User: The target is a plasmid stabilization protein from Burkholderiaceae: MDLKFLHEALDRLETDAGFDHDLPQAVVRAYRKRLAVFRSATSRHDLLASRSLGMTCQAGGGRCRASLIDNFALVFEIVDDDSLVTVVSINSVESEMSI
The starting minibinder, 94 residues long, is: QLYTSKDLYEIAKKLPPPQKGLFYKELIDEDDDIEYDEKDIEMIIKWFNKVIKRLEDDEIGKKLLKIMNSGNEEKFKEFFEKHPNEIYKIMRKQ

Predicted starting complex, target first:
């Protein structure tokens, strides 16, 4: 599926090896691995079936979450009739930190 | 079946050099406790095959593929570290 990034920093975490936005390196690597799953998937069904994403979505199929490592989660939306994933944020579950 | 980093290493050993290199660089991570099932692995292999085709169409990508096909892991690491942003741009294309 194609990706869009809500913020430039989310894009830059994938494309700029020197950029971490003060996230732990293990979290940044986990983020890139989830993006690889998004890019390889062909539909919402592939994403829902993904064990590595462990994703949950709000009722009505709006905002979804996938686990990263530690207390971080990846927030995203599946849009445009399963053609696009919008990457929304990386959140810390405990501190409500977001980028 | 569920796969951890140790299990991914065993899968990667059996892959051809370009695939093996991508698994070691982008997927295998001892700090990561993520579990992959067989469908996850199949999807990621399909993605890496698309990445390899993009590398073939790019001048820096062709050089990286030549190194990967030689099996020289030290040159692979050095070349990737020299051009990380260019290689990541190629990898993320649709």
């Amino acid at each position: 599926m194609d990706l869009k990034f809500l913020h430039e920093a989310l894009d830059r975490l994938e494309t700029d090896a020197g950029f971490d936005h003060d996230l732990p390196q293990a979290v940044v690597r986990a983020y890139r691995k989830r993006l690889a799953v998004f890019r390889s998937a062909t539909s919402r069904h592939d994403l829902l079936a993904s064990r590595s994403l462990g994703m949950t979505c709000q009722a009505g199929g709006g905002r979804c979450r996938a686990s990263l490592i530690d207390n971080f989660a990846l927030v995203f939306e599946i849009v445009d009739d399963d053609s696009l994933v919008t990457v929304v944020s990386i959140n810390s579950v405990e501190s409500e930190m977001s980028i | 079946q569920l796969y951890t980093s140790k299990d991914l290493y065993e899968i990667a050993k059996k892959l051809p050099p370009p695939q093996k290199g991508l698994f070691y660089k982008e997927l295998i991570d001892e700090d990561d406790d993520i579990e992959y099932d067989e469908k996850d692995i199949e999807m990621i292999i399909k993605w890496f095959n698309k990445v390899i085709k993009r590398l073939e169409d790019d001048e820096i990508g062709k050089k990286l593929l030549k190194i990967m096909n030689s099996g020289n892991e030290e040159k692979f690491k050095e070349f990737f570290e020299k051009h990380p942003n260019e290689i990541y741009k190629i990898m993320r294309k649709q």
Where do they meet?

Advisor: All structures and outcomes here are computed, not measured. An acidic binder loop, carrying Asp29, Asp31, Asp32 and Glu35, pairs with target Arg29, Lys33 and Arg51. On the binder's third helix, Asp40 hydrogen-bonds to the target's Ser50 to Ser52 stretch, and Trp47 rests against target Ala36, Arg39 and Ser40. On its sixth helix, Arg92 forms salt bridges with target Asp11 and Glu14.

User: Each swap is made in the incumbent, the best binder so far. Does aspartate 37 to glutamate improve binding?

Advisor: No, a large regression is predicted. Binder Asp37 sits in a loop against target Arg51. Glutamate keeps the charge and adds one carbon, but the mutant cannot be placed reliably on the target, so the cause is unclear.

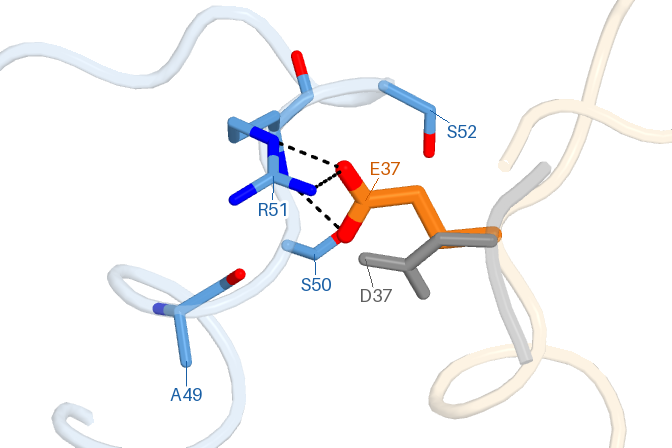
Aspartate 37 to glutamate, with the old side chain gray, the new one orange and target Ala49 to Ser52 blue. In every panel, a dashed line is a polar contact in that particular model; the text counts only contacts that most of the models share.

User: Is leucine 27 to glutamate beneficial, detrimental or neutral?

Advisor: Neutral, by prediction, so the incumbent stays. Leu27, on the binder's second helix, only grazes target Lys33, and glutamate finds no lasting partner. The binder shifts: its Asp29 loses both salt bridges while its Asp33 gains one with target Lys33, perhaps partly compensating.

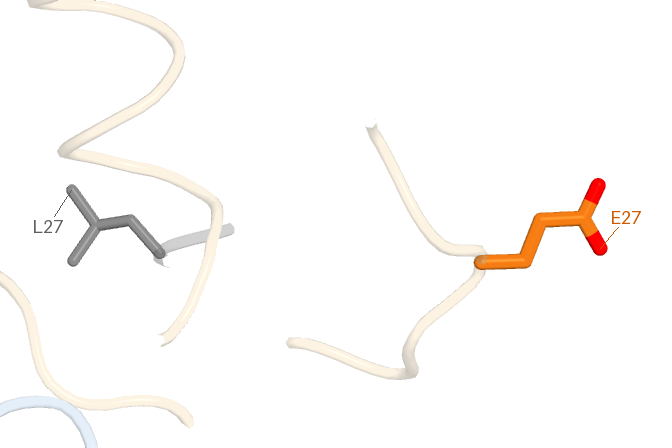
Leucine 27 to glutamate, with the old binder overlaid on the new pose and no target residue near enough to draw.

User: Which way does aspartate 40 to arginine shift affinity?

Advisor: Downward; affinity likely drops steeply. Binder Asp40 hydrogen-bonds to target Ser50 and Ser52 and to the backbone of Arg51 and Ser52. With arginine, no dependable arrangement emerges. A long, positive hydrogen-bond donor presumably cannot replace a compact acceptor here.

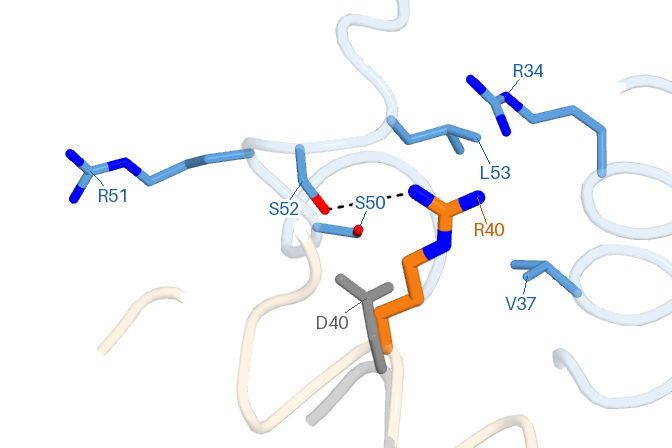
Aspartate 40 to arginine, beside target Val37, Ser50, Arg51 and Ser52.

User: Is the interaction reinforced by leucine 2 to tyrosine with isoleucine 34 to leucine?

Advisor: No, likely undermined. Both are binder loop positions. Tyr2 adds a hydrogen bond to the existing contact with target Arg51, while Leu34 keeps touching target Arg34 but leaves Ser52. Binder Glu35 also loses its salt bridge to Arg51. Either swap could be responsible.

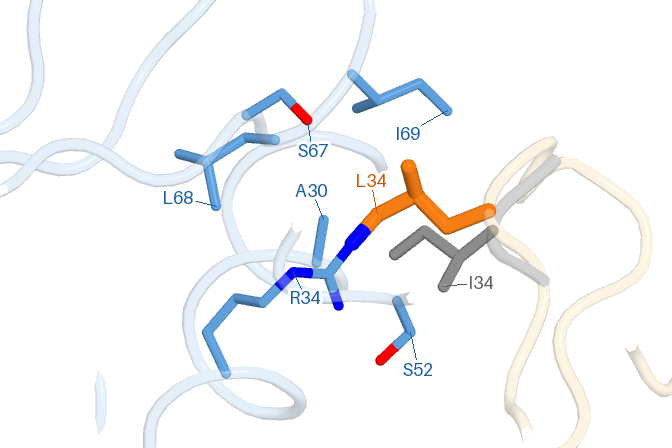
Isoleucine 34 to leucine, among target Arg34, Ser52 and Ile69.

User: What does tryptophan 47 to asparagine, with lysine 93 to arginine, do to affinity?

Advisor: Lowers it, as modelled. Of tryptophan's three target partners, Asn47 retains only Ser40. In the binder's tail, Arg93 gains a salt bridge with target Asp11 where lysine had no stable contact, but it also approaches the positive target Arg39. Lost ring packing and repulsion may both contribute.

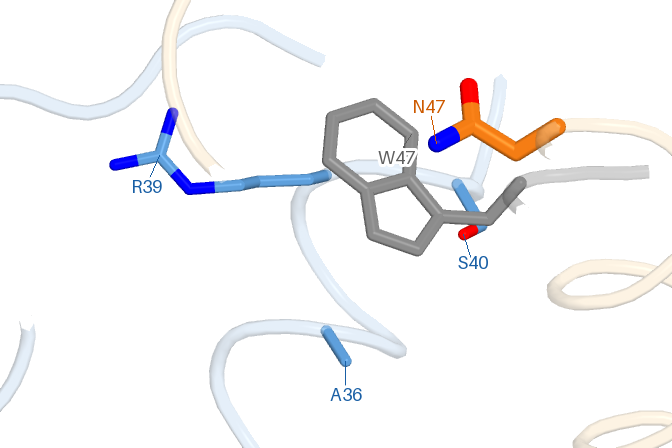
Tryptophan 47 to asparagine, facing target Ala36, Arg39 and Ser40.

User: For aspartate 40 to serine, what is the direction of any change?

Advisor: Downward: predicted binding deteriorates. From aspartate's network, binder Ser40 keeps just the hydrogen bond to target Ser50, and the bridge from binder Glu35 to target Arg51 disappears. A short, uncharged hydroxyl probably cannot hold so many partners together.

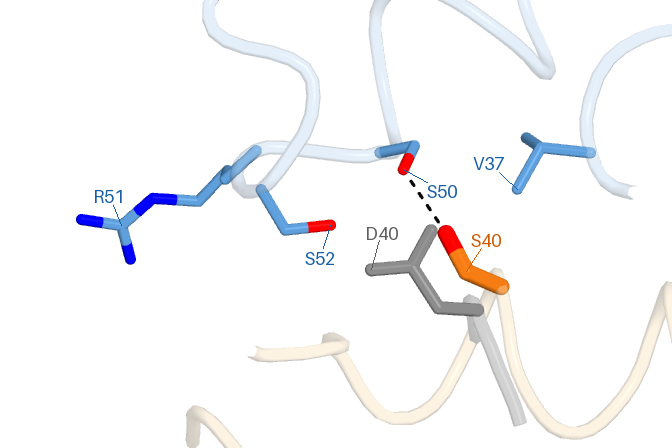
Aspartate 40 to serine, near target Ser50, Arg51 and Ser52.

User: Is the mutant with leucine 27 to phenylalanine and tryptophan 47 to tyrosine an improvement?

Advisor: Yes, a predicted improvement, and both swaps enter the incumbent. Binder Phe27 lies against target Lys33 and Ala36, where leucine hardly reached, and Tyr47 still covers target Ala36 and Arg39. Binder Lys39 newly meets target Asp46 and Ala49, and binder Met43 meets target Val37. The two rings may fit this target helix more closely, though their contributions cannot be separated.

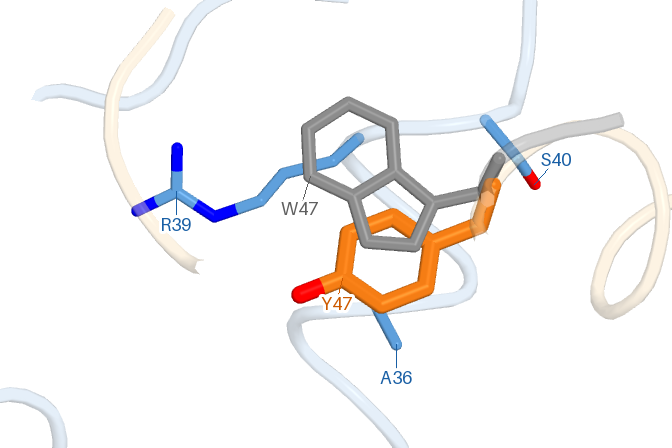
Tryptophan 47 to tyrosine, facing target Ala36, Arg39 and Ser40.

User: Choose a label for arginine 92 to lysine: beneficial, detrimental or neutral.

Advisor: Neutral in the predictions, so arginine stays. Binder Lys92 preserves the salt bridge with target Glu14 and the hydrogen bond from its own backbone to target Arg39. Either long, positive side chain seems adequate.

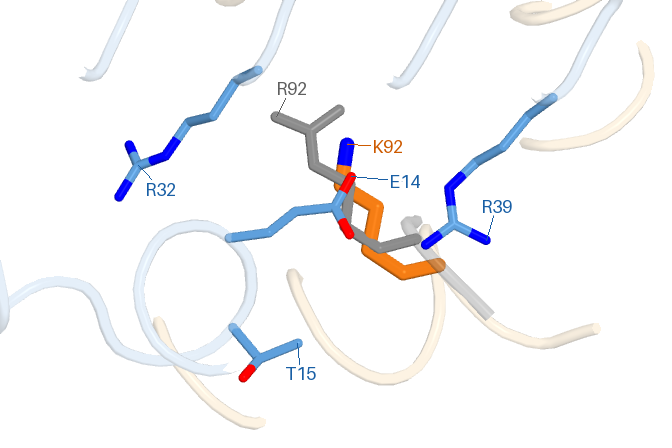
Arginine 92 to lysine, with target Glu14, Thr15, Arg32 and Arg39.

User: Predict how glutamate 26 to lysine shifts affinity.

Advisor: Downward; a large drop is expected. Glu26, on the binder's second helix, merely brushes target Lys33, and lysine brushes both Arg32 and Lys33. Adding positive charge beside these basic residues may cause repulsion, but such faint contacts explain little themselves.

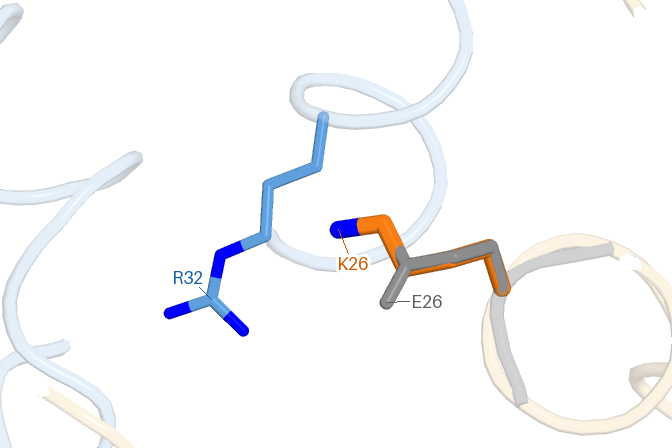
Glutamate 26 to lysine, near target Arg32.

User: Do aspartate 29 to glutamate and aspartate 37 to glutamate together reinforce the interaction?

Advisor: No, they likely undermine it severely. Binder Glu37 gains a salt bridge with target Arg51, but Glu29 gives up aspartate's bridges to target Arg29 and Lys33, and binder Asp31 also parts from Arg29. The charge is unchanged, which suggests that side-chain length matters in this loop.

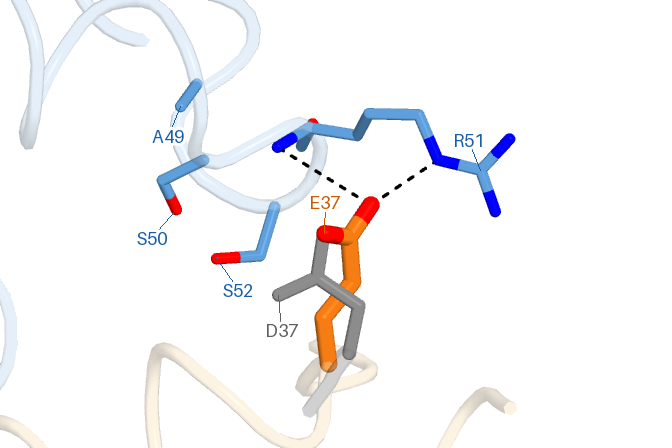
Aspartate 37 to glutamate, beside target Ala49 to Ser52.

User: What does leucine 2 to isoleucine do to affinity?

Advisor: Nothing meaningful; computed affinity holds steady and the incumbent keeps leucine. Both isomers lean on target Arg51, so this contact appears indifferent to where the side chain branches.

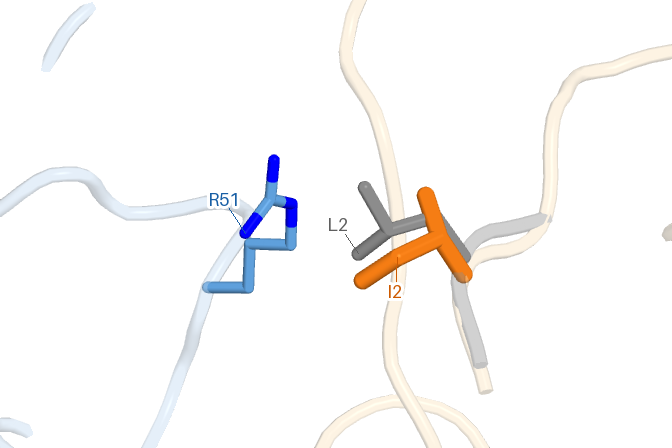
Leucine 2 to isoleucine, next to target Arg51.

User: Which way, if any, does binding move with aspartate 40 to glutamate and asparagine 85 to aspartate?

Advisor: No real change is predicted, and neither swap is kept. Binder Glu40 reproduces aspartate's hydrogen bonds, suggesting that the carboxylate matters more than its reach. On the sixth helix, Asp85 loses asparagine's bonds to target Asp16 and the Ala17 backbone. Binder Arg92 gains a bridge to target Asp11, possibly offsetting that.

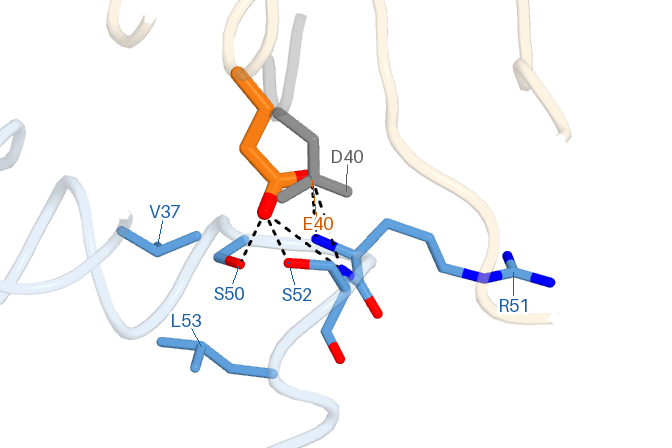
Aspartate 40 to glutamate, with target Val37 and Ser50 to Leu53.

User: Does aspartate 40 to asparagine, with arginine 92 to methionine, improve binding?

Advisor: No, the modelled regression is large. Binder Asn40 still bonds to target Ser50 and Ser52 but loses the target backbone, perhaps because an amide accepts hydrogen bonds less well than a carboxylate. Binder Met92 touches target Glu14 without arginine's salt bridge. Two charges vanish together, so neither takes the blame alone.

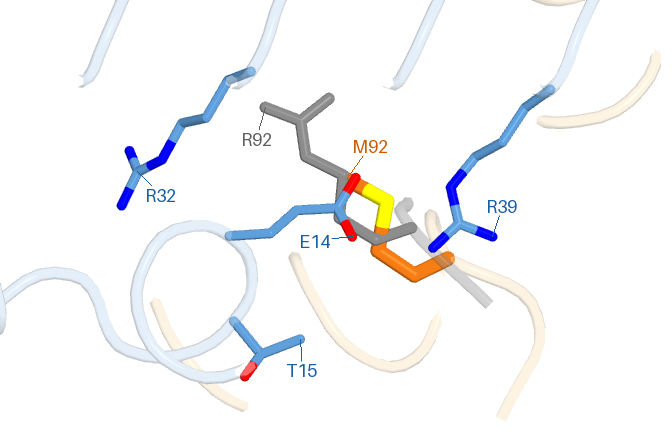
Arginine 92 to methionine, among target Glu14, Thr15, Arg32 and Arg39.

User: Is aspartate 29 to proline, with lysine 93 to serine, beneficial, detrimental or neutral?

Advisor: Strongly detrimental, by prediction. Binder Pro29 cannot form aspartate's salt bridges with target Arg29 and Lys33, and binder Asp32 loses its own bridge to Lys33. Position 93 has little contact before or after, making the acidic loop the likelier cause, though the swaps are not isolated.

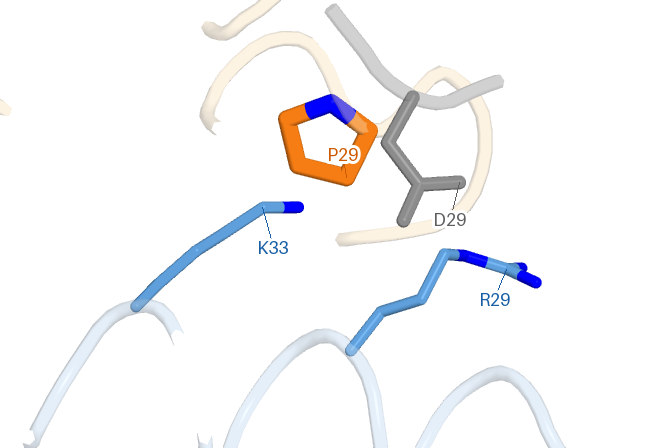
Aspartate 29 to proline, opposite target Arg29 and Lys33.

User: In which direction does isoleucine 34 to tyrosine move affinity?

Advisor: Downward; affinity likely falls sharply. Binder Ile34 nestles among target Arg34, Ser52 and Ile69. Tyrosine adds hydrogen bonds to the target backbone at Ser52 and Leu53, yet binder Leu2 and Glu35 lose target Arg51, and binder Tyr36 loses Ser52. Accommodating the ring may displace these neighbours.

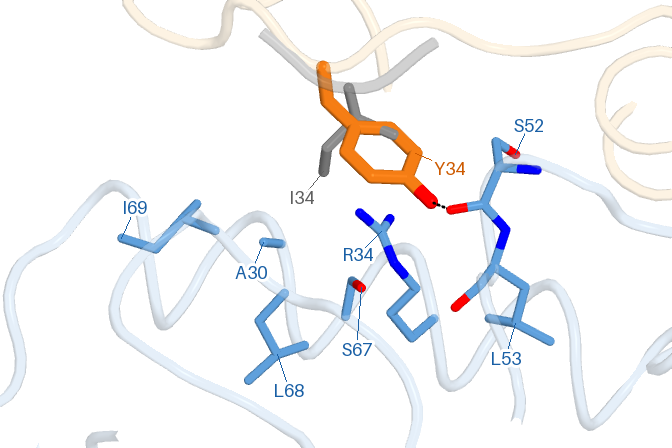
Isoleucine 34 to tyrosine, among target Arg34, Ser52, Leu53 and Ile69.

User: Is the interaction reinforced by glutamate 26 to phenylalanine?

Advisor: Yes, likely reinforced, and Phe26 joins the incumbent. Like glutamate, it only skims target Lys33, so direct contact does not explain the gain. Elsewhere, binder Tyr88 meets target Arg32, and binder Arg92 picks up target Asp11 and Thr15. The ring may subtly change how the binder settles.

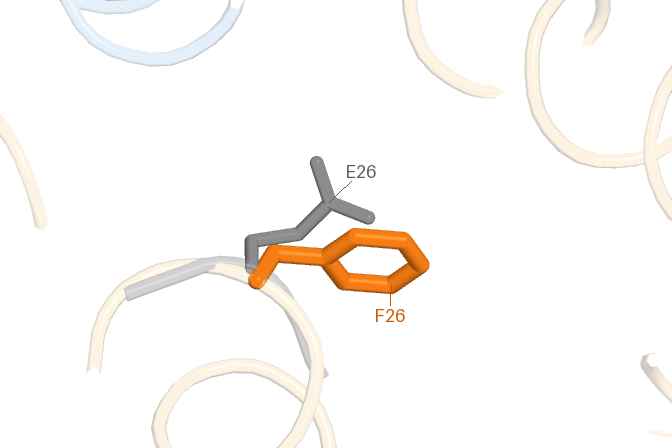
Glutamate 26 to phenylalanine, with no target residue near enough to draw.

User: What do aspartate 37 to glutamine and glutamine 94 to isoleucine do to affinity?

Advisor: They lower predicted affinity greatly. Binder Gln37 adds a hydrogen bond to the backbone of target Arg51, but binder Asp40 loses its bond to that backbone and Glu35 loses its salt bridge. At the binder's end, Ile94 forfeits glutamine's hydrogen bond to target Asp2. The harm could come from either site.

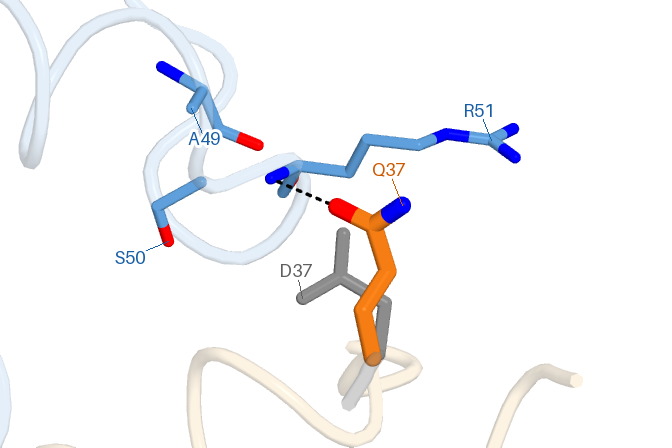
Aspartate 37 to glutamine, beside target Ala49, Ser50 and Arg51.

User: Which design is best overall?

Advisor: The incumbent carrying glutamate 26 to phenylalanine, leucine 27 to phenylalanine and tryptophan 47 to tyrosine. It is predicted to bind far better than the start, with a confidently modelled interface. Its sequence is: QLYTSKDLYEIAKKLPPPQKGLFYKFFIDEDDDIEYDEKDIEMIIKYFNKVIKRLEDDEIGKKLLKIMNSGNEEKFKEFFEKHPNEIYKIMRKQ

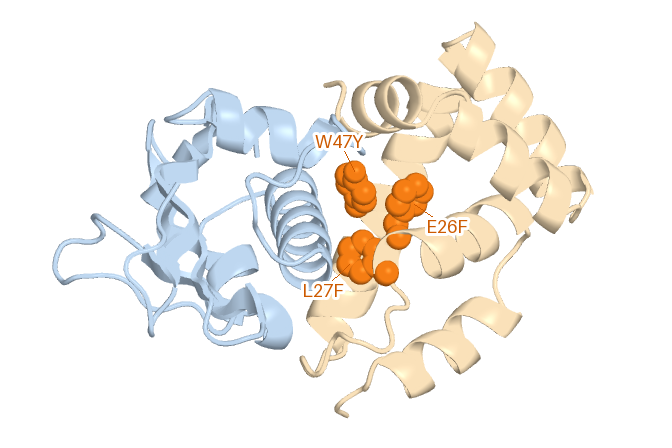
The final complex, with the target pale blue, the binder pale orange and the changed side chains as orange spheres.

User: What does this target want from a binder?

Advisor: The predictions favor a carboxylate at binder position 40, facing target Ser50 to Ser52: aspartate serves, and glutamate appears tolerated. They also favor an intact acidic loop against target Arg29, Lys33 and Arg51, with short aspartates at binder positions 29 and 37 and isoleucine at 34.

Along the target helix from Lys33 to Arg39, they favor binder Phe27 and Tyr47 as a pair, with Phe26 apparently helping indirectly. Binder position 92 suits arginine or lysine opposite target Glu14, and position 2 accepts leucine or isoleucine.

On the binder, they argue against lysine at 26, neutral or positive replacements at 40, tyrosine at 34 and longer side chains at 37. Glutamate or proline at 29 and asparagine at 47 also look unfavorable, though each appears only in a double swap. Several mutants gain a hydrogen bond or salt bridge and still fare worse, so a new contact is best weighed against what is lost around it, especially near target Arg51 and Ser52.